Fitting a helical minibinder to CyaY

The iron-sulfur cluster assembly protein CyaY from Cupriavidus metallidurans poses a problem of mixed chemistry. On its exposed β-sheet, greasy side chains lie beside glycines, polar groups and charges, and a binder must cover the nonpolar parts without stranding the polar ones away from water.

Target sequence: MPPLSESEFLALASKALDQLEAAIEAAADAADADVEINRTGNVMELEFEDGSKIIVNSQAPMQELWVAAKAGGFHFRNDGSKWVDTRGGGELYAALSGYMSQQAGVTLTLK

Starting 65-residue minibinder: NEELILEVVKFFRGLFDAVFDGYLKLMKSGKLSEKQKDEAIKLMFDSVLLLFKTMQEVVEFIENN

Predicted starting complex, target first:
Amino acid sequence: MPPLSESEFLALASKALDQLEAAIEAAADAADADVEINRTGNVMELEFEDGSKIIVNSQAPMQELWVAAKAGGFHFRNDGSKWVDTRGGGELYAALSGYMSQQAGVTLTLK
Amino acid sequence: NEELILEVVKFFRGLFDAVFDGYLKLMKSGKLSEKQKDEAIKLMFDSVLLLFKTMQEVVEFIENN
């Protein structure tokens, strides 16, 4: 996959964060879980009932999404169709479902 | 200066990874009480948020000067 221009990456990342926000709200509603979402520019912060967080941040110079969770710190790259963990941790929605389920104490599945 | 911004972001990517390396080692050490584990988690997230804010401010300074 050839690298994206800065503007192409920013559009792709913004769309990814918009889609993630909607998917998180839907999953939280379906599980009756309290997840607060705060978004400032390229940073999206989730807060769980126990006070823990997940932080998702886009970084155009690296063409990555960075994720901070209780489980660890992760980096994702777009392969042309999906975001994939650079260290073999799988696809973003599946990975985030796991991180969120741990911190929410209930099963959350992003779609 | 795109090259300088890339070097800054690479540096902060390294810091992000180092924060988690230290945090995970501490959490797995067996040396923390449950209260200390809770505090370490909060400190890790506060550090990461500060790291992202600082990185963005440096990048914006470079872009504007």
């Amino acid at each position: 996959m050839p690298p994206l221009s800065e503007s192409e990456f920013l559009a792709l990342a913004s769309k990814a964060l918009d889609q993630l926000e909607a998917a998180i709200e839907a999953a939280a509603d379906a599980a009756d879980a309290d997840v607060e979402i705060n978004r400032t520019g390229n940073v999206m912060e989730l807060e769980f009932e126990d006070g823990s967080k997940i932080i998702v941040n886009s970084q155009a110079p690296m063409q990555e999404l960075w994720v901070a969770a209780k489980a660890g710190g992760f980096h994702f790259r777009n392969d042309g169709s999906k975001w994939v963990d650079t260290r073999g941790g799988g696809e973003l929605y599946a990975a985030l479902s796991g991180y969120m389920s741990q911190q929410a104490g209930v099963t959350l599945t992003l779609k | 200066n795109e090259e300088l911004i890339l070097e800054v972001v690479k540096f902060f990517r390294g810091l992000f990874d180092a924060v988690f390396d230290g945090y995970l080692k501490l959490m797995k050490s067996g040396k923390l009480s449950e209260k200390q584990k809770d505090e370490a988690i909060k400190l890790m997230f506060d550090s990461v948020l500060l790291l992202f804010k600082t990185m963005q401010e440096v990048v914006e300074f470079i872009e504007n000067n």

All structures and binding effects here are computed, and none has been tested by experiment. Each mutant is made from, and compared with, the best design so far, called the reference. Replacements are always in the binder and carry forward only when a mutant becomes the reference.

Q: Phe20 in helix 1 covers target Ala68, Gly72 and Gly73, and Met55 in helix 2 touches target Gln59 and Trp66. What does Phe20→Ile/Met55→His do to binding?

A: Predicted binding holds steady. Ile20 covers the same patch, while His55 leaves Trp66 and hydrogen-bonds to Gln59. The patch apparently does not require an aromatic ring.

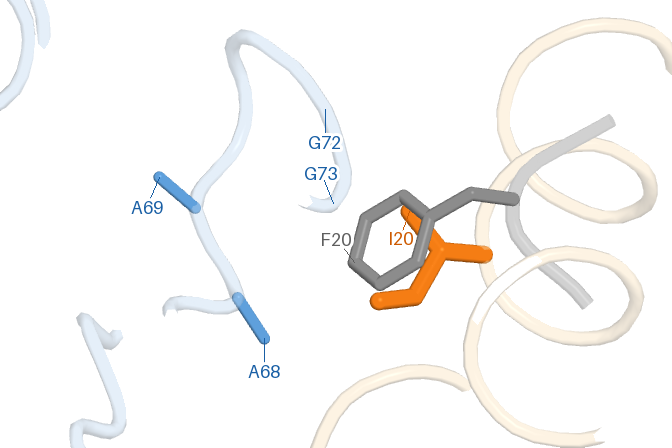
Phe20→Ile beside target Ala68, Ala69, Gly72 and Gly73, with the old side chain gray, the new one orange and the target blue. The close-ups each come from a single predicted structure, whose polar contacts are dashed; only those that persist from model to model count as bonds in the text.

Q: Val9 in helix 1 rests against target Pro61 and Trp66. How does Val9→Ser bind compared with the reference?

A: It is predicted to bind more tightly and becomes the reference. Ser9 touches target Pro61 and Met62, and binder Arg13 gains a hydrogen bond to target His75. Serine makes no hydrogen bond to the target itself, but its smaller size may let the helix settle better.

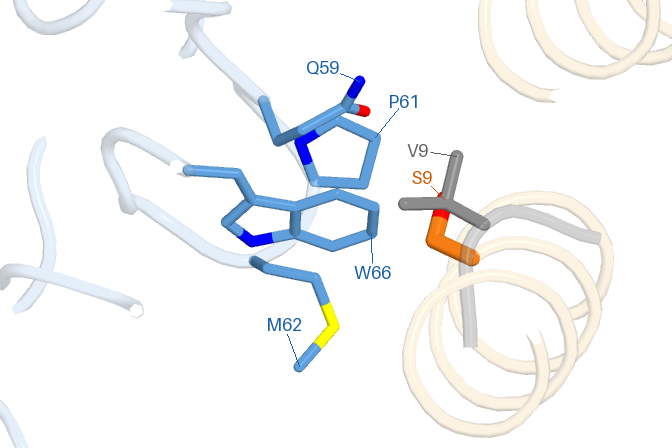
Val9→Ser beside target Pro61, Met62 and Trp66.

Q: Phe52 in helix 2 meets target Ile55, Asn57 and Trp66, and binder Met55 meets target Gln59 and Trp66. Is Phe52→Ile/Met55→His a stronger or weaker binder?

A: Neither; it is predicted to be on par. Ile52 keeps only Asn57, and His55 hydrogen-bonds to Gln59. Both leave Trp66, suggesting that these contacts are dispensable or compensated.

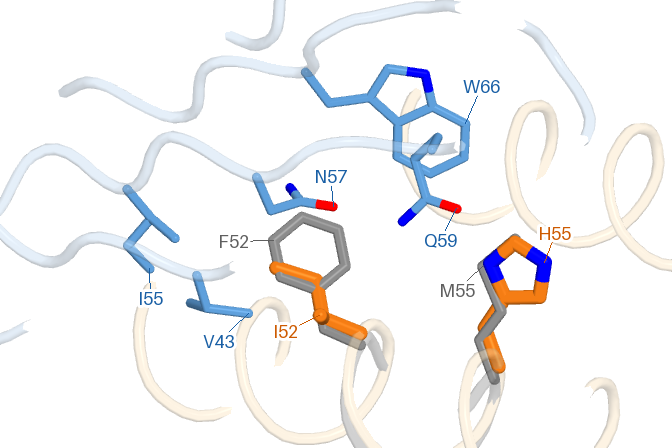
Phe52→Ile/Met55→His beside target Ile55, Asn57, Gln59 and Trp66.

Q: Glu63, late in helix 2, sits near the like charge of target Glu6. Would Glu63→Lys bind more tightly or more loosely?

A: Neither, by prediction. Lys63 forms a salt bridge with Glu6, but water may screen this peripheral pair too well for it to matter.

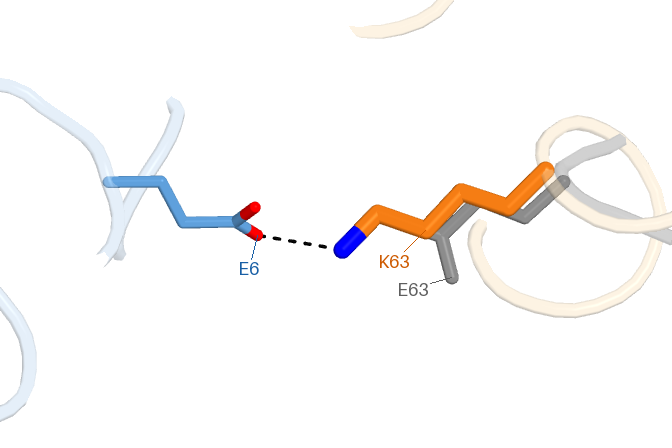
Glu63→Lys beside target Glu6.

Q: Binder Phe20 lies over target Ala68, Gly72 and Gly73, and binder Met55 against target Gln59 and Trp66. Is Phe20→Val/Met55→Lys predicted to be the better binder?

A: No, it is predicted to be worse. Val20 loses Ala68, and Lys55 gives up Trp66 while hydrogen-bonding to Gln59. Binder Tyr23 and Phe45 also lose touch with target Lys70. Thinner packing at both sites, or the new charge, could be responsible.

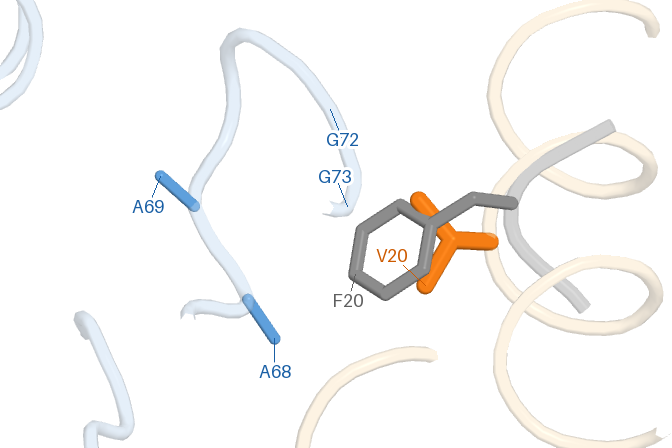
Phe20→Val beside target Ala68, Ala69, Gly72 and Gly73.

Q: Arg13 in helix 1 pairs with target Glu64, touches Trp66 and hydrogen-bonds to His75, near target Arg87. Binder Phe20 covers the alanine-glycine patch. What does Arg13→Lys/Phe20→Asn do to binding?

A: Nothing notable is predicted. Lys13 keeps the salt bridge and both ring contacts, and Asn20 reaches only the glycines. Losing the His75 hydrogen bond may be offset by less repulsion from Arg87.

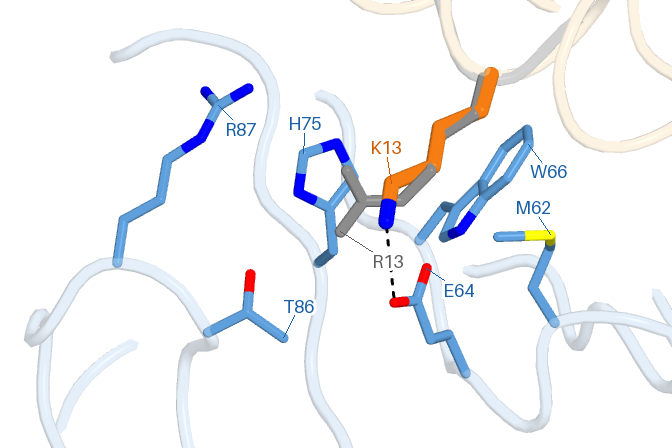
Arg13→Lys beside target Glu64, Trp66, His75 and Arg87.

Q: Binder Phe20 contacts target Ala68, Gly72 and Gly73, while binder Phe52 contacts target Ile55, Asn57 and Trp66. How does Phe20→Val/Phe52→Ile compare with the reference?

A: It is predicted to bind slightly more tightly and becomes the reference. Val20 keeps only the glycines and Ile52 only Asn57, while binder Phe16 gains target Val67. Removing two bulky rings may let the helices sit differently, though the mostly reduced contacts do not explain the gain.

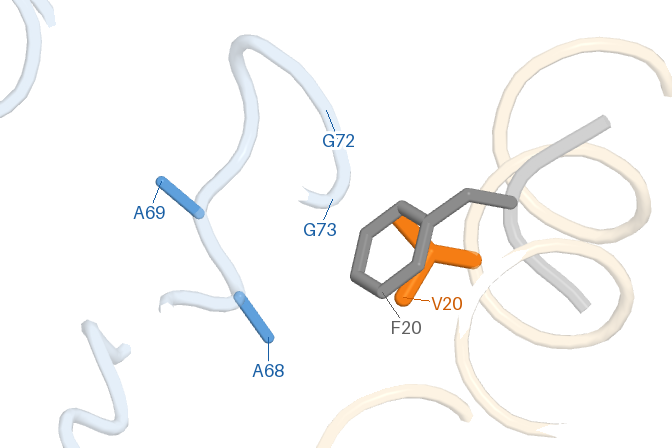
Phe20→Val beside target Ala68, Gly72 and Gly73.

Q: Binder Val20 touches target Gly72 and Gly73, and Ile41 in helix 2 leans on target Lys70. Is Val20→Ile/Ile41→Thr stronger or weaker?

A: Slightly stronger by prediction, and it becomes the reference. Ile20 reaches target Ala68, Thr41 keeps Lys70, and binder Leu24 and Phe45 pick up target Ala71 and Lys70, respectively. Fuller coverage of this loop may help, but the pair does not show which replacement matters.

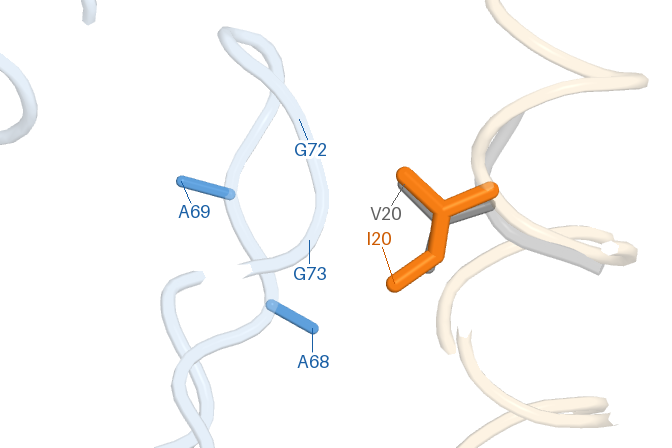
Val20→Ile beside target Ala68, Ala69, Gly72 and Gly73.

Q: Binder Ile20 sits on the alanine-glycine patch, and Leu24, a turn along helix 1, on target Ala71. Would Ile20→Tyr/Leu24→Glu bind more tightly or more loosely?

A: More loosely, the model predicts. Tyr20 hydrogen-bonds to the backbone of target Ala69 and Gly72, but Glu24 only grazes Gly72, and binder Asp17 loses its salt bridge to target Arg87. The new hydrogen bonds probably fail to repay the lost ion pair and nonpolar contact.

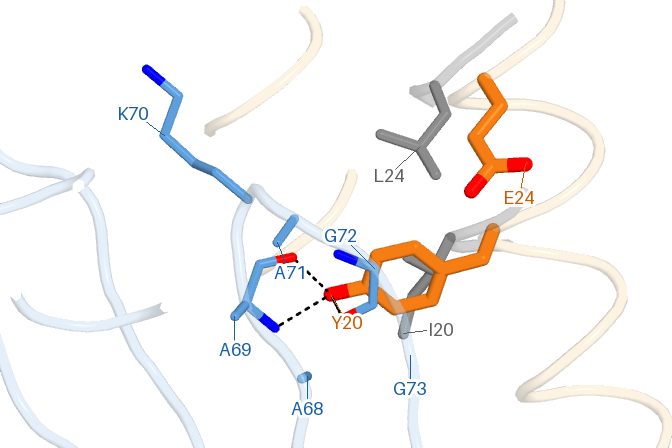
Ile20→Tyr/Leu24→Glu beside target residues Ala68 through Gly73.

Q: Binder Ile20 spans target Ala68, Gly72 and Gly73. Is Ile20→Val alone predicted to be the better binder?

A: No, it is predicted to be comparable. Val20 loses Ala68, while binder Thr41 gains target Ser52. Isoleucine's extra carbon seems to matter little, which hints that Thr41 contributed to the earlier slight gain.

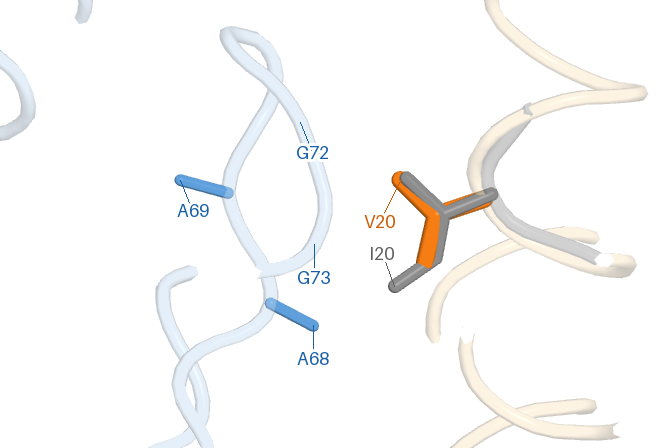
Ile20→Val beside target Ala68, Ala69, Gly72 and Gly73.

Q: Lys10 in helix 1 lies against target Met62. What does Lys10→Gln do to binding?

A: Predicted binding holds steady. Gln10 makes the same contact, which probably depends on the side chain's carbon stem and not on its charge.

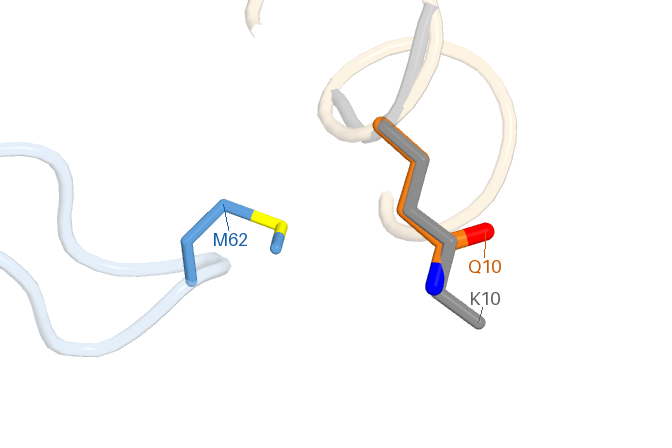
Lys10→Gln beside target Met62.

Q: Phe16 in helix 1 nestles among target Trp66, Val67, Ala68, Gly73 and His75, while Gln56 in helix 2 just brushes target Asn42. How does Phe16→Tyr/Gln56→Leu compare with the reference?

A: It is predicted to bind about equally well. Tyr16 stays against Trp66, Ala68 and His75 and hydrogen-bonds to the backbone of Val67 and Ala68. Leu56 makes no lasting contact. The hydroxyl's new bonds may merely replace those it would make with water.

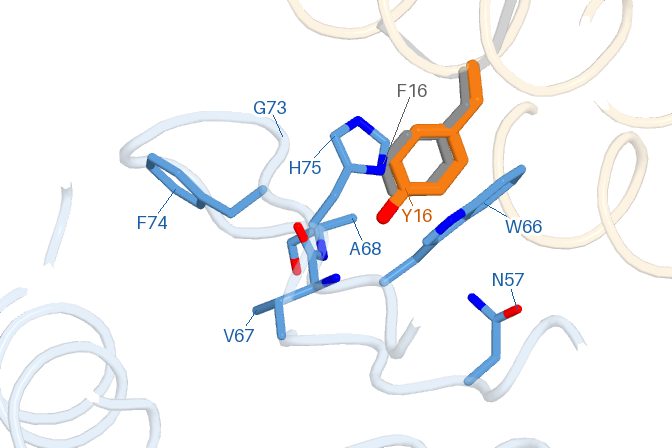
Phe16→Tyr beside target Trp66, Val67, Ala68 and His75.

Q: Leu49 in helix 2 touches target Glu45 and Ile55. Is Leu49→Phe stronger or weaker?

A: Neither; computed binding is about on par. Phe49 contacts target Val43 instead, apparently trading one patch of the sheet for another of similar worth.

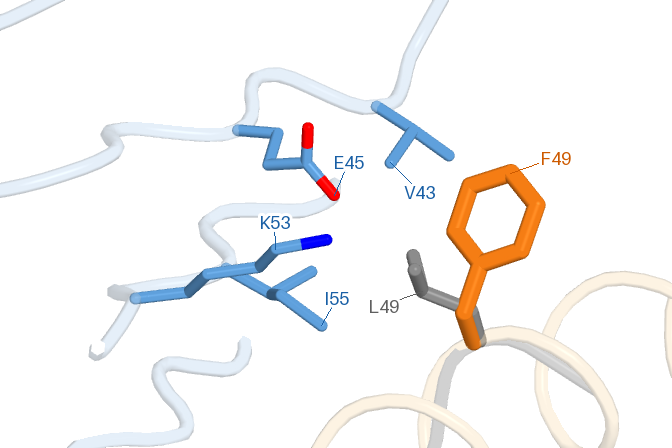
Leu49→Phe beside target Val43, Glu45, Lys53 and Ile55.

Q: Asp17 in helix 1 hydrogen-bonds to target His75 and pairs with target Arg87. Phe45 in helix 2 spreads across target Ser52, Lys53, Ile55 and Ala68 through Lys70. Would Asp17→Gln/Phe45→Gln bind more tightly or more loosely?

A: Neither; it is expected to bind about as well. Gln17 loses the salt bridge but hydrogen-bonds to His75 and the backbone of target Gly73. Gln45 covers less surface but bonds to the Lys53 backbone. These polar contacts may make up for the losses.

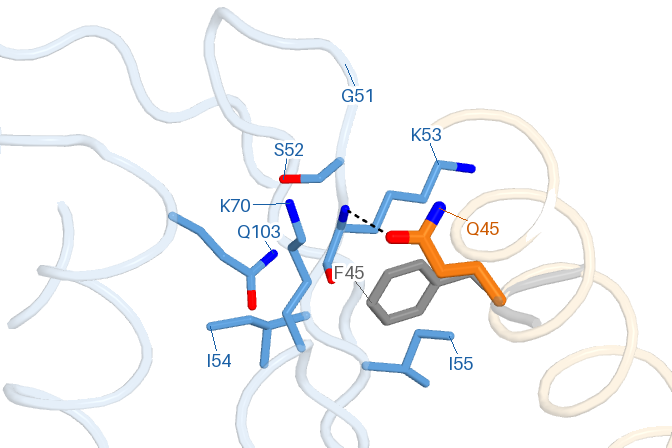
Phe45→Gln beside target Ser52, Lys53, Ile55 and Lys70.

Q: Binder Ile20 covers the alanine-glycine patch, and binder Ile52 touches only target Asn57. Is Ile20→Val/Ile52→Phe predicted to be the better binder?

A: No, it is predicted to be comparable. Phe52 adds target Val43, Ile55 and Trp66, while Val20 loses target Ala68 and binder Phe16 loses target Val67. Since Ile20→Val alone is also neutral, the ring's wider reach seems to add little.

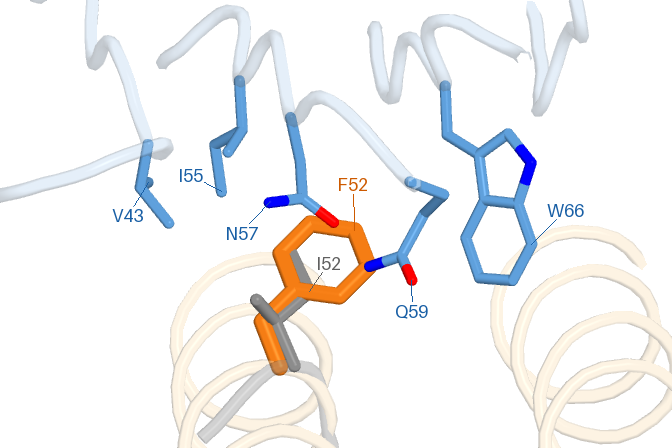
Ile52→Phe beside target Val43, Ile55, Asn57 and Trp66.

Q: Binder Ser9 meets target Pro61 and Met62, and binder Leu24 meets target Ala71. What does Ser9→Ile/Leu24→Tyr do to binding?

A: It weakens predicted binding. Ile9 touches target Pro61 and Trp66, as valine did, and binder Ile5 loses Pro61. Tyr24 leaves Ala71 and only skims target Lys70. This fits a preference for a small residue at 9, though losing Leu24 may also count.

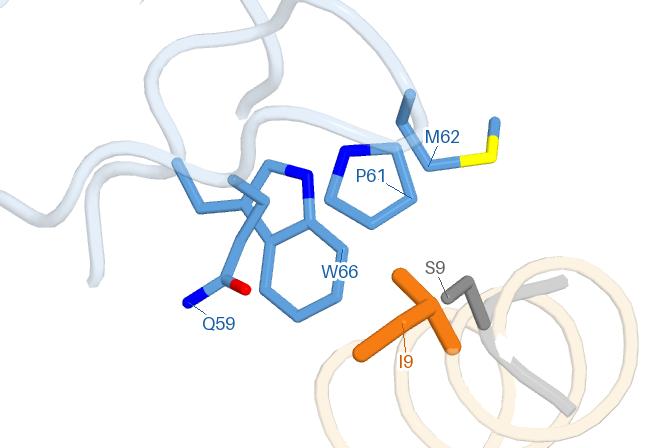
Ser9→Ile beside target Gln59, Pro61, Met62 and Trp66.

Q: Binder Met55 lies against target Gln59 and Trp66. How does Met55→Leu compare with the reference?

A: Its modelled binding is much the same. Leu55 loses Gln59 but keeps Trp66, so a shorter nonpolar side chain appears to serve.

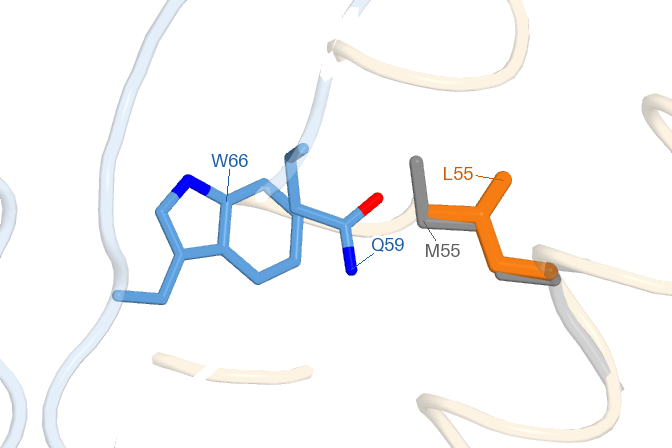
Met55→Leu beside target Gln59 and Trp66.

Q: Binder Ile20 rests on target Ala68, Gly72 and Gly73, and binder Met55 on target Gln59 and Trp66. Is Ile20→His/Met55→His stronger or weaker?

A: Slightly weaker, by prediction. His20 covers the same patch and His55 keeps only a hydrogen bond to Gln59, while binder Phe16 and Leu24 lose target Val67 and Ala71, respectively. His55 appears in two neutral mutants, so His20 may be unsettling its neighbors, but neither is tested alone.

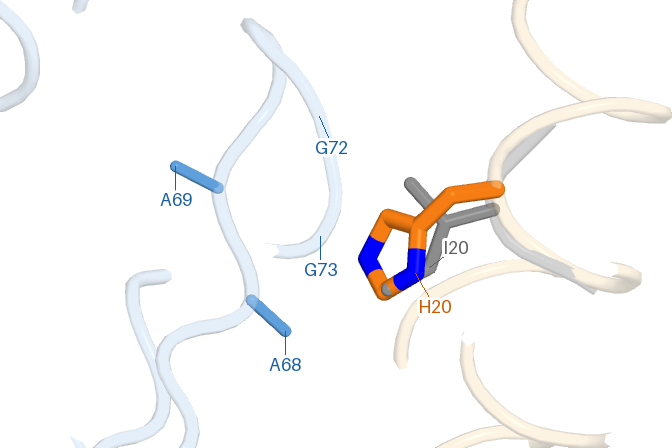
Ile20→His beside target Ala68, Ala69, Gly72 and Gly73.

Q: Gln36 and Asp46 in helix 2 have no consistent contact with the target. Would Gln36→Glu/Asp46→Lys bind more tightly or more loosely?

A: Far more loosely, by prediction. The model cannot place this binder reliably, so contacts offer no explanation. The altered charges might disturb the binder's own helices or its electrostatic match with the target.

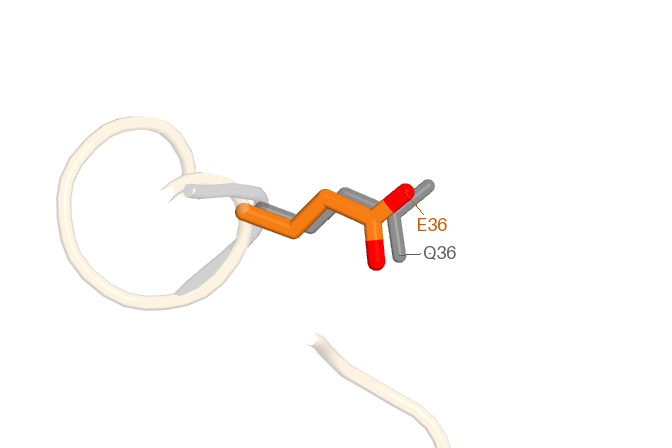
Gln36→Glu, with the old binder laid onto the new pose and no target residue close enough to draw.

The best design overall carries Val9→Ser/Phe20→Ile/Ile41→Thr/Phe52→Ile. It is predicted to bind far better than the start, and its interface is modelled with confidence.

Final sequence: NEELILEVSKFFRGLFDAVIDGYLKLMKSGKLSEKQKDEATKLMFDSVLLLIKTMQEVVEFIENN

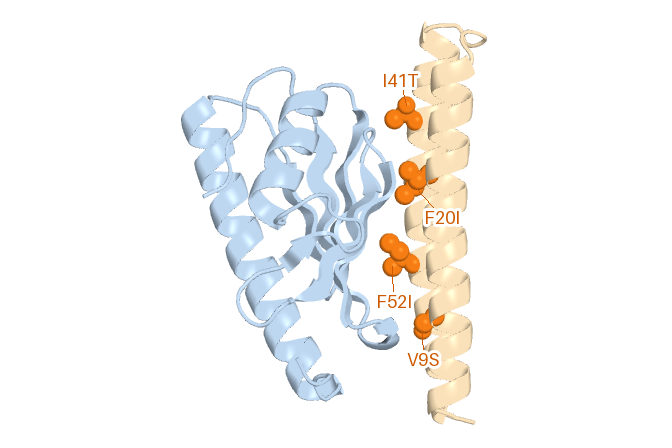
The whole final complex, with the target pale blue, the binder pale orange and the side chains that differ from the start as orange spheres.

Along helix 1, the predictions favor a small residue at 9 beside target Pro61 and Met62, where serine is the only replacement that helps on its own. They support a positive side chain at 13 for target Glu64, an aromatic ring at 16 by target Trp66 and His75, and a hydrogen-bonding partner for His75 at 17, although no mutant removes these features outright. Isoleucine or valine suffices at 20 over the alanine-glycine patch, with leucine at 24 against target Ala71.

Along helix 2, the favored design sets Thr41 against target Lys70 and covers the sheet with binder Phe45, Val48, Leu49, Ile52 and Met55. This face tolerates considerable change, and extra rings or hydrogen bonds bring no clear predicted gain. The predictions argue against a branched nonpolar residue at 9 and, with the caution that these come from paired replacements, against tyrosine or histidine at 20, glutamate or tyrosine at 24, and lysine at 55. Above all they disfavor Gln36→Glu/Asp46→Lys, even though neither original residue steadily touches the target.